A proline in a loop of the UPF0125 protein H8F01_17980, from Gammaproteobacteria, marked the spot where the first and third helices of a 66-residue minibinder both met their target. The site continued along neighbouring strands and loops, mixing nonpolar side chains with several arginines. All structures and outcomes here were model predictions, and experiments might show something different.

Target sequence: MADRMTVEVVYATPAQRWLREVSLPVGSTVAEAIEASGLAREVPGLVVDPARLGVFSRKVTPDQLVGEGDRVEIYRPLMLDPKEARRRRAHEG

Starting binder, the initial baseline: PSVEEIIENIAYELVDEVVSNGKSPKQIRRLLLRLGRKNRLSKKNIELTAVLTEQYLAQYKAEMQQ

Co-folded model of the target and the binder:
Amino acid sequence: MADRMTVEVVYATPAQRWLREVSLPVGSTVAEAIEASGLAREVPGLVVDPARLGVFSRKVTPDQLVGEGDRVEIYRPLMLDPKEARRRRAHEG
Amino acid sequence: PSVEEIIENIAYELVDEVVSNGKSPKQIRRLLLRLGRKNRLSKKNIELTAVLTEQYLAQYKAEMQQ
Repeated sequence: MADRMTVEVVYATPAQRWLREVSLPVGSTVAEAIEASGLAREVPGLVVDPARLGVFSRKVTPDQLVGEGDRVEIYRPLMLDPKEARRRRAHEG
Repeated sequence: PSVEEIIENIAYELVDEVVSNGKSPKQIRRLLLRLGRKNRLSKKNIELTAVLTEQYLAQYKAEMQQ
């Protein structure tokens, strides 16, 4: 009756990477995938920011639907712009 | 600097090399190994740096596609 799909949810820090595979009913959202992953409860200090979510490097909202094989990416605030990191190294060099 | 700071700094540099200079995955892997050795990172921490680089690159692309 209800078809199910497999979705991955990923999160990484300089300390560790987490990856969870979840099974969801077809029609599930990004928010439901994240909840099913349990990462917000498992990872110390993780606060999921609804403005910093992605699927395959595309920004998404919590209400968007996910599909079979999607990888939901929970982002963190970047401390440095990539161009700024390059400028710091060039200055030191 | 802490090991976590070193890992994050290398990840930022590698992302910049892809974005600004079009480095290939093999070129990035080679640079990662050189920077990891220079900074005395363990093999485990070098692989974590690679994973973090991929996540930062994915996030950079997502923010550019607003």

The first design was Glu4Val+Leu48Ile. Binder Glu4, in helix 1, had rested against target Pro14 and Ala15, while Leu48, in helix 3, had covered those two and target Gln16. The pair underperformed the baseline in silico and was dropped. No reliable bound arrangement emerged, so there were no new contacts to interpret, and this design alone could not assign the loss to either edit.

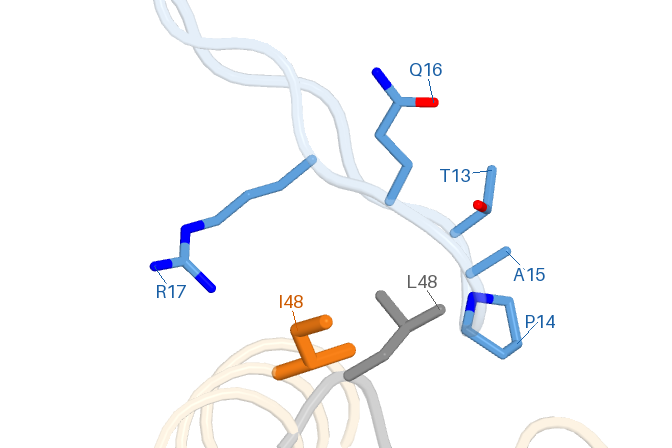
Leu48Ile beside target Pro14, Ala15 and Gln16, with the old side chain in gray, the new one in orange and target residues in blue. These views use one predicted model apiece and draw its polar contacts as dashes; the text goes by what most predictions agree on, which may be fewer bonds.

Leu48Ile was then made by itself, changing the same leucine over the target's Pro14 loop. This design was predicted to bind more weakly, so leucine stayed. Its placement on the target was again uncertain. Isoleucine has leucine's size but branches closer to the backbone, which may have suited the helix or the loop's shape less well.

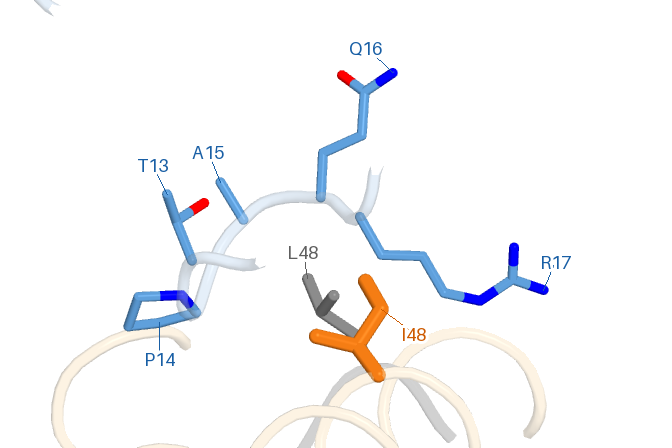
Leu48Ile alone, next to the target stretch from Thr13 to Arg17.

Ile10His+Tyr56Leu changed both contacting helices. Binder Ile10 had no consistent target partner, whereas Tyr56 hydrogen-bonded to target Arg76 and leaned on Leu78. Together the edits were predicted to be harmless, though without a gain they were not kept. His10 stayed clear of the target, and Leu56 only grazed Leu78. The tyrosine's hydrogen bond therefore seemed dispensable, unless the two edits offset each other.

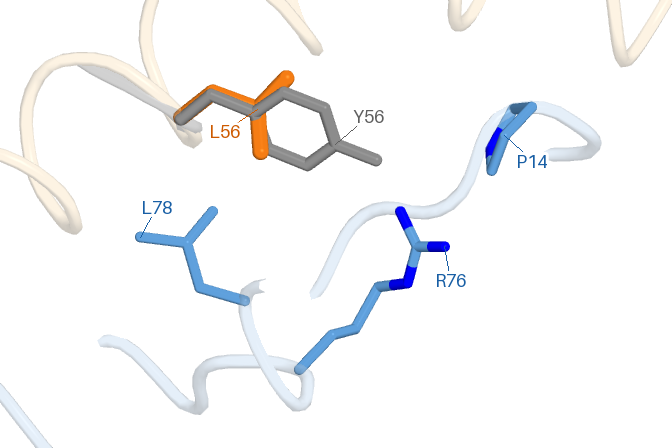
Tyr56Leu with target Pro14, Arg76 and Leu78.

Asn21Glu put a negative charge at a helix 1 position that had no lasting contact with the target. Predicted binding was essentially unchanged, and the baseline stood. Glu21 found no partner either. Elsewhere, binder Asp16 reached target Ala85 and binder Glu47 formed a salt bridge with target Arg17, but these additions brought no evident benefit.

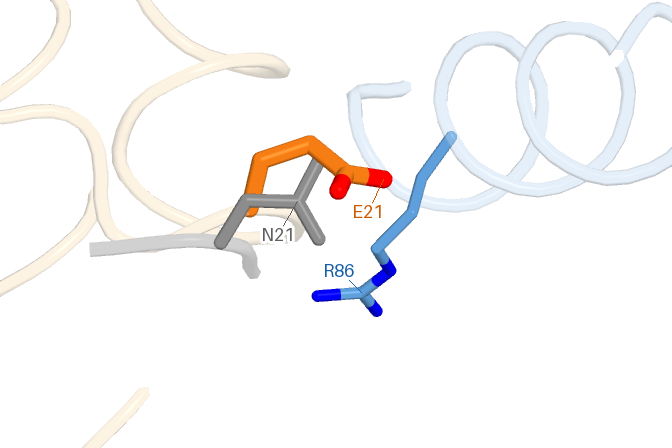
Asn21Glu shown with target Arg86.

Asn21Tyr replaced the same unengaged asparagine with an aromatic ring. It performed on a par with the baseline in silico and was set aside. Tyr21 brushed target Arg86, and binder Gln55 lost its hydrogen bond to the backbone of target Ala12. Position 21 was probably too peripheral for either charge or bulk to matter much.

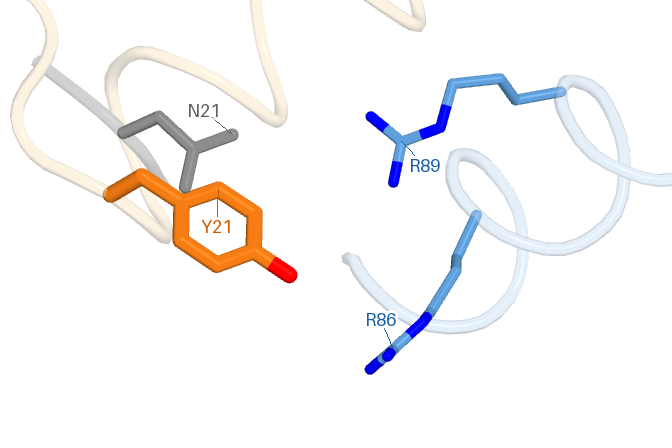
Asn21Tyr with target Arg86 and Arg89.

Next came Asn9Asp, at another helix 1 asparagine without a regular target contact. The edit was predicted to be neutral and was not carried forward. Asp9 did lie against target Arg89 and form a salt bridge with it. Such pairs often return little more than the cost of shedding water and ordering the side chains, which may have been the case here.

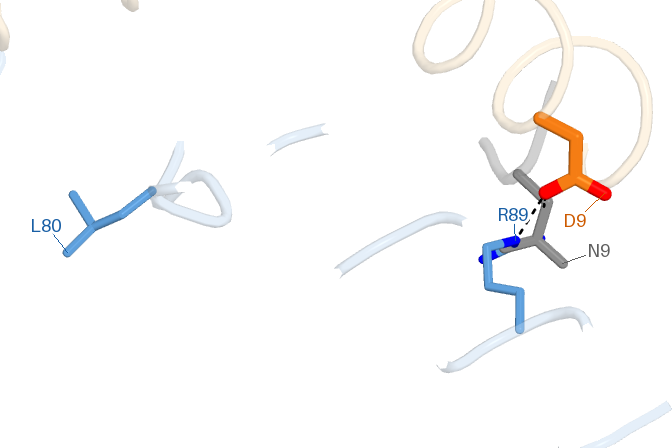
Asn9Asp with target Leu80 and Arg89.

Gln55Lys altered a helix 3 glutamine that sat against target Ala12 and hydrogen-bonded to its backbone. The design was predicted to bind far more weakly and was discarded. It could not be placed on the target with confidence, so any explanation was tentative. Lysine may have forced a charge against a largely nonpolar stretch of strand, in a site already rich in arginine.

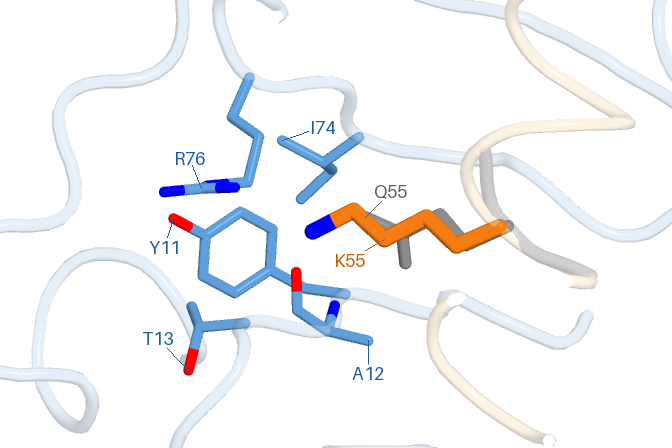
Gln55Lys laid onto the earlier design's pose, with target Tyr11, Ala12, Ile74 and Arg76.

Gln65Asn shortened a loop residue near the binder's C-terminus that had only skimmed target Ser57 and Arg58. In silico it made no appreciable difference, and the starting sequence remained the baseline. Asn65 had no persistent contact, suggesting that the original light touch had contributed little.

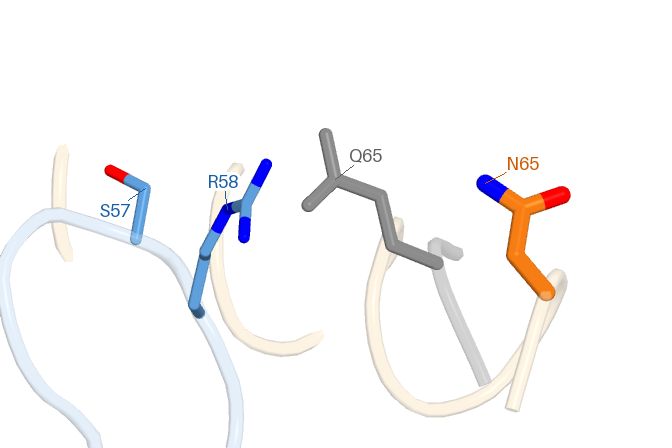
Gln65Asn beside target Ser57 and Arg58.

Tyr12Ile+Tyr56Met exchanged two binder tyrosines for smaller nonpolar residues. Tyr12, in helix 1, had lain on target Leu78 and Leu80, and Tyr56 had touched Leu78 while hydrogen-bonding to target Arg76. This design outperformed the baseline in silico and took its place. Ile12 contacted target Leu80 and Ala85, while Met56 made only glancing contact with Arg76. These contacts did not readily explain the gain, and neither edit was tested alone, so the credit belonged to the pair.

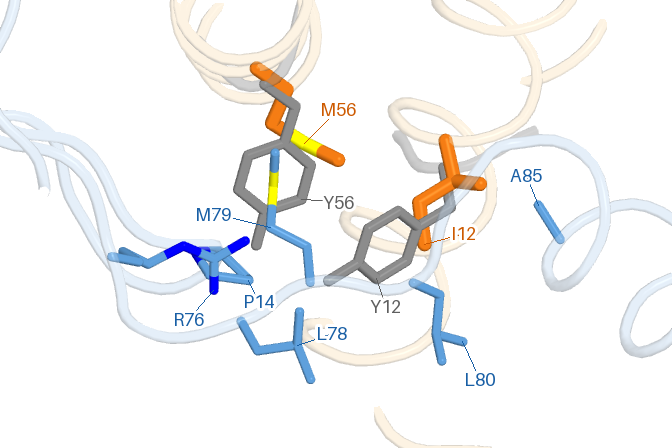
Tyr12Ile+Tyr56Met with target Arg76, Leu78, Leu80 and Ala85.

Gln55Leu was made on that new baseline, in which the glutamine touched target Tyr11 and hydrogen-bonded to the backbones of Ala12 and Ile74. The result was predicted to bind far more tightly and became the baseline. Leu55 settled among target Val10, Tyr11, Ala12 and Glu73, and binder Glu54 gained a salt bridge with target Arg71. Meanwhile, binder Ile12 left target Leu80 and Ala85, and binder Glu13 stopped resting on target Arg89. Covering the strands with a nonpolar side chain was apparently worth more than the glutamine's hydrogen bonds, a reading that also fitted lysine's poor showing.

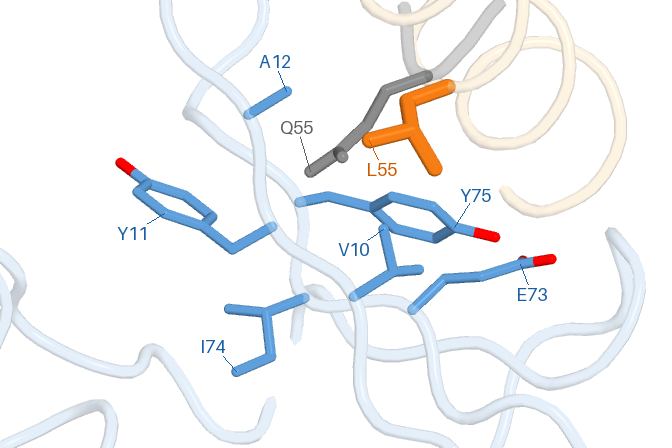
Gln55Leu among target Val10, Tyr11, Ala12 and Glu73.

Leu48Tyr+Gln59Tyr placed two aromatic rings on helix 3. Binder Leu48 had been lying along target Ala15, Gln16 and Arg17, and Gln59 had touched target Tyr75 and hydrogen-bonded to the backbone of Arg76. The combination was predicted to be very harmful and was rejected. Yet Tyr48 hydrogen-bonded to the target backbone at Thr13, Gln16 and Arg17, and Tyr59 bonded to target Arg52 while touching Tyr75 and Leu78. Against that, the Arg76 backbone bond vanished, binder Ile7 lost target Pro14, and binder Leu55 lost target Tyr11 and Ala12. The larger rings may have made their own contacts by displacing more valuable ones, though their shares could not be separated.

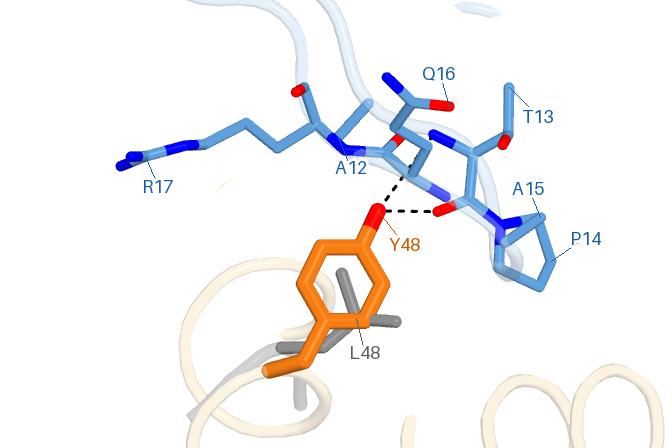
Leu48Tyr along the target segment from Ala12 to Arg17.

Ile7Ala trimmed a helix 1 side chain that pressed on target Pro14. The design underperformed in silico, so isoleucine was retained. Ala7 no longer kept hold of the target, and new contacts from binder Leu48 to Pro14 and from binder Tyr60 to target Leu80 did not make up for it. Position 7 probably needed enough nonpolar length to reach the proline ring.

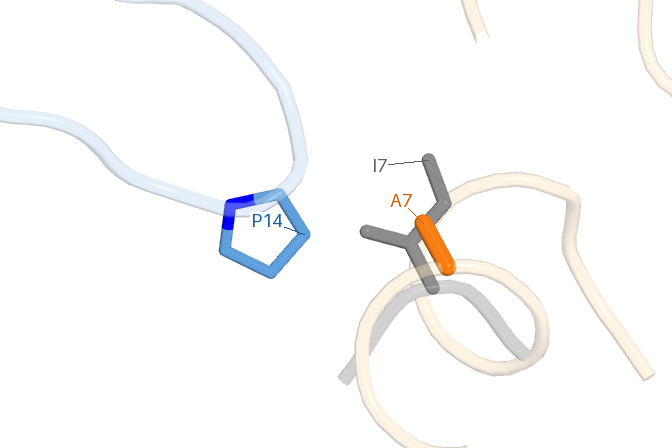
Ile7Ala opposite target Pro14.

Gln59Phe changed only the glutamine that lay on target Tyr75 and bonded to the Arg76 backbone. Binding was predicted to be weaker, and the baseline held. Phe59 touched target Arg52 and Tyr75, but its ring could not supply the hydrogen bond. Binder Ile12 regained target Ala85 and binder Glu63 paired with target Lys59, while binder Ala62 lost target Arg58. Both designs with a ring at position 59 had given up the backbone bond, making it a plausible contributor to both losses.

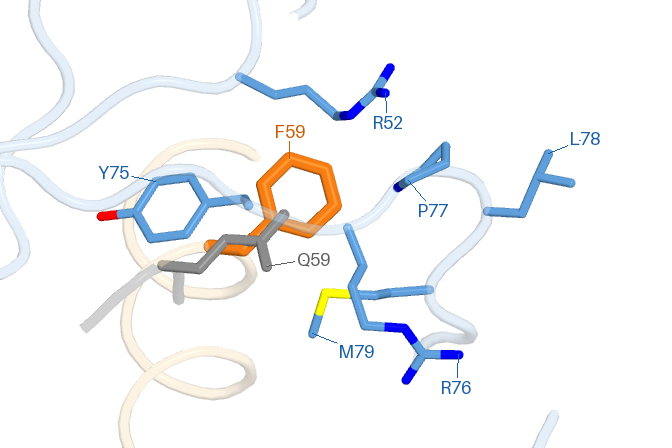
Gln59Phe with target Arg52, Tyr75, Arg76 and Leu78.

Leu52Glu introduced an acid where a helix 3 leucine had covered target Ala12, Thr13 and Pro14. It underperformed by a wide margin in silico and was not kept. Glu52 retained those neighbours and added a hydrogen bond to the Thr13 backbone and a salt bridge with target Arg76. Binder Leu48 and Met56 also picked up target Pro14 and Leu78, respectively. Most likely, stripping water from a carboxylate in this nonpolar spot cost more than the new bonds repaid.

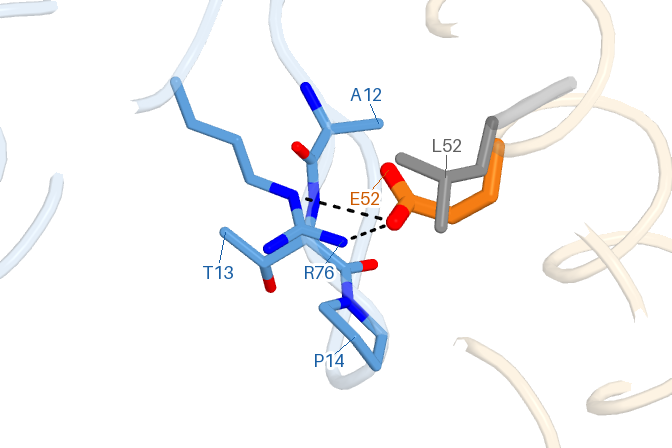
Leu52Glu with target Ala12, Thr13, Pro14 and Arg76.

Val51Phe enlarged a helix 3 residue whose only target partner had been Arg17. The edit was predicted to be helpful and joined the baseline. Phe51 spread over target Val10, Ala12, Arg17 and Leu19, while binder Leu55, one turn along, exchanged target Val10 for Tyr75. The ring appeared to cover nonpolar strand surface that valine had been too short to reach.

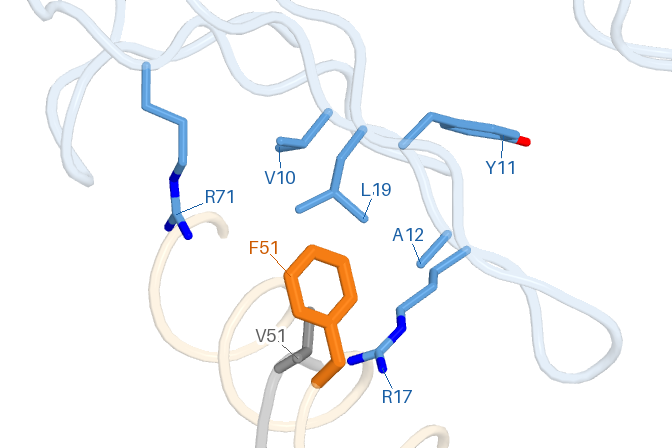
Val51Phe with target Val10, Ala12, Arg17 and Leu19.

Leu48Met+Ala62Asp changed both ends of the contact face of helix 3. Binder Leu48 had touched target Ala15, Gln16 and Arg17. Binder Ala62 had nestled against target Arg58, Lys59 and Tyr75, with a hydrogen bond between its backbone and that of target Ser57. The design was predicted to bind much more weakly, leaving the baseline in place. Met48 lost Ala15, and Asp62 kept only Lys59, now through a salt bridge. Binder Phe51 also lost target Leu19, and binder Leu55 lost target Tyr11 and Ala12. The helix may have been unseated, but either edit or both could have been responsible.

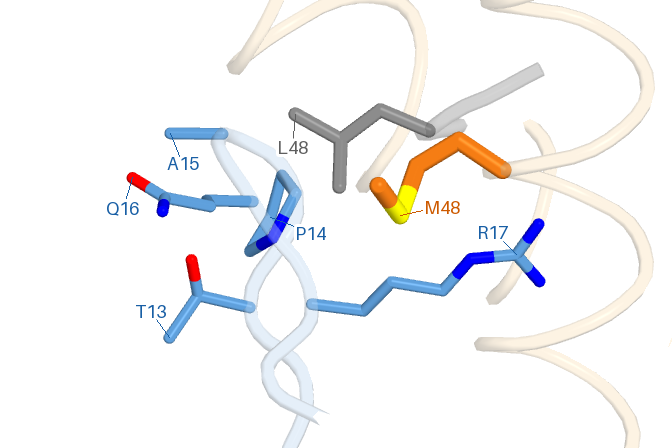
Leu48Met beside target Ala15, Gln16 and Arg17.

The best design overall carried Tyr12Ile+Val51Phe+Gln55Leu+Tyr56Met. It was predicted to bind far more tightly than the starting binder, and its interface was modelled with confidence.

Its sequence: PSVEEIIENIAIELVDEVVSNGKSPKQIRRLLLRLGRKNRLSKKNIELTAFLTELMLAQYKAEMQQ

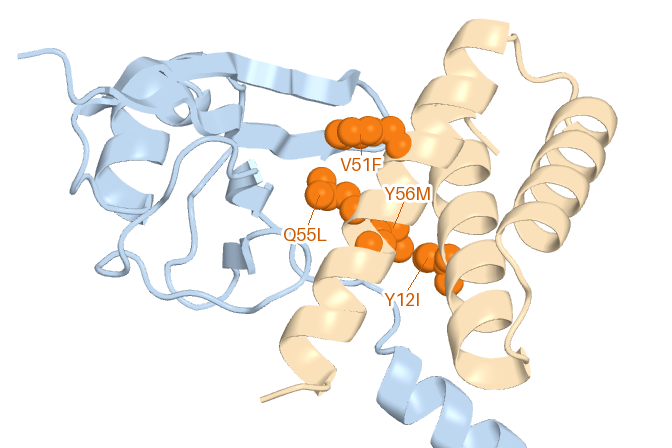
The whole final complex, with the target in pale blue, the binder in pale orange and the side chains that differ from the start as orange spheres.

The predictions favored a binder that laid a nonpolar face of helix 3 across the target's strands and Pro14 loop. Binder Phe51, Leu52 and Leu55 formed its centre, all touching target Ala12, with an aromatic ring preferred to valine at 51 and leucine the best residue tried at 52 and 55. Around them, the favored binder residues were leucine at 48, a nonpolar side chain long enough to reach target Pro14 at 7, and glutamine at 59 to bond with the backbone of target Arg76. A small alanine at binder position 62 and the Ile12 and Met56 combination were also favored, though only on the evidence of paired edits.

The predictions argued most strongly against charge in that centre, whether glutamate at 52 or lysine at 55. They also disfavored isoleucine at 48 and every other design that replaced that leucine or put a ring at 59. Edits at peripheral binder positions 9, 21 and 65 changed little. Despite the target's many arginines, an added salt bridge or hydrogen bond was a poor guide to predicted binding, and the single edits that helped both extended nonpolar cover over the target's strands.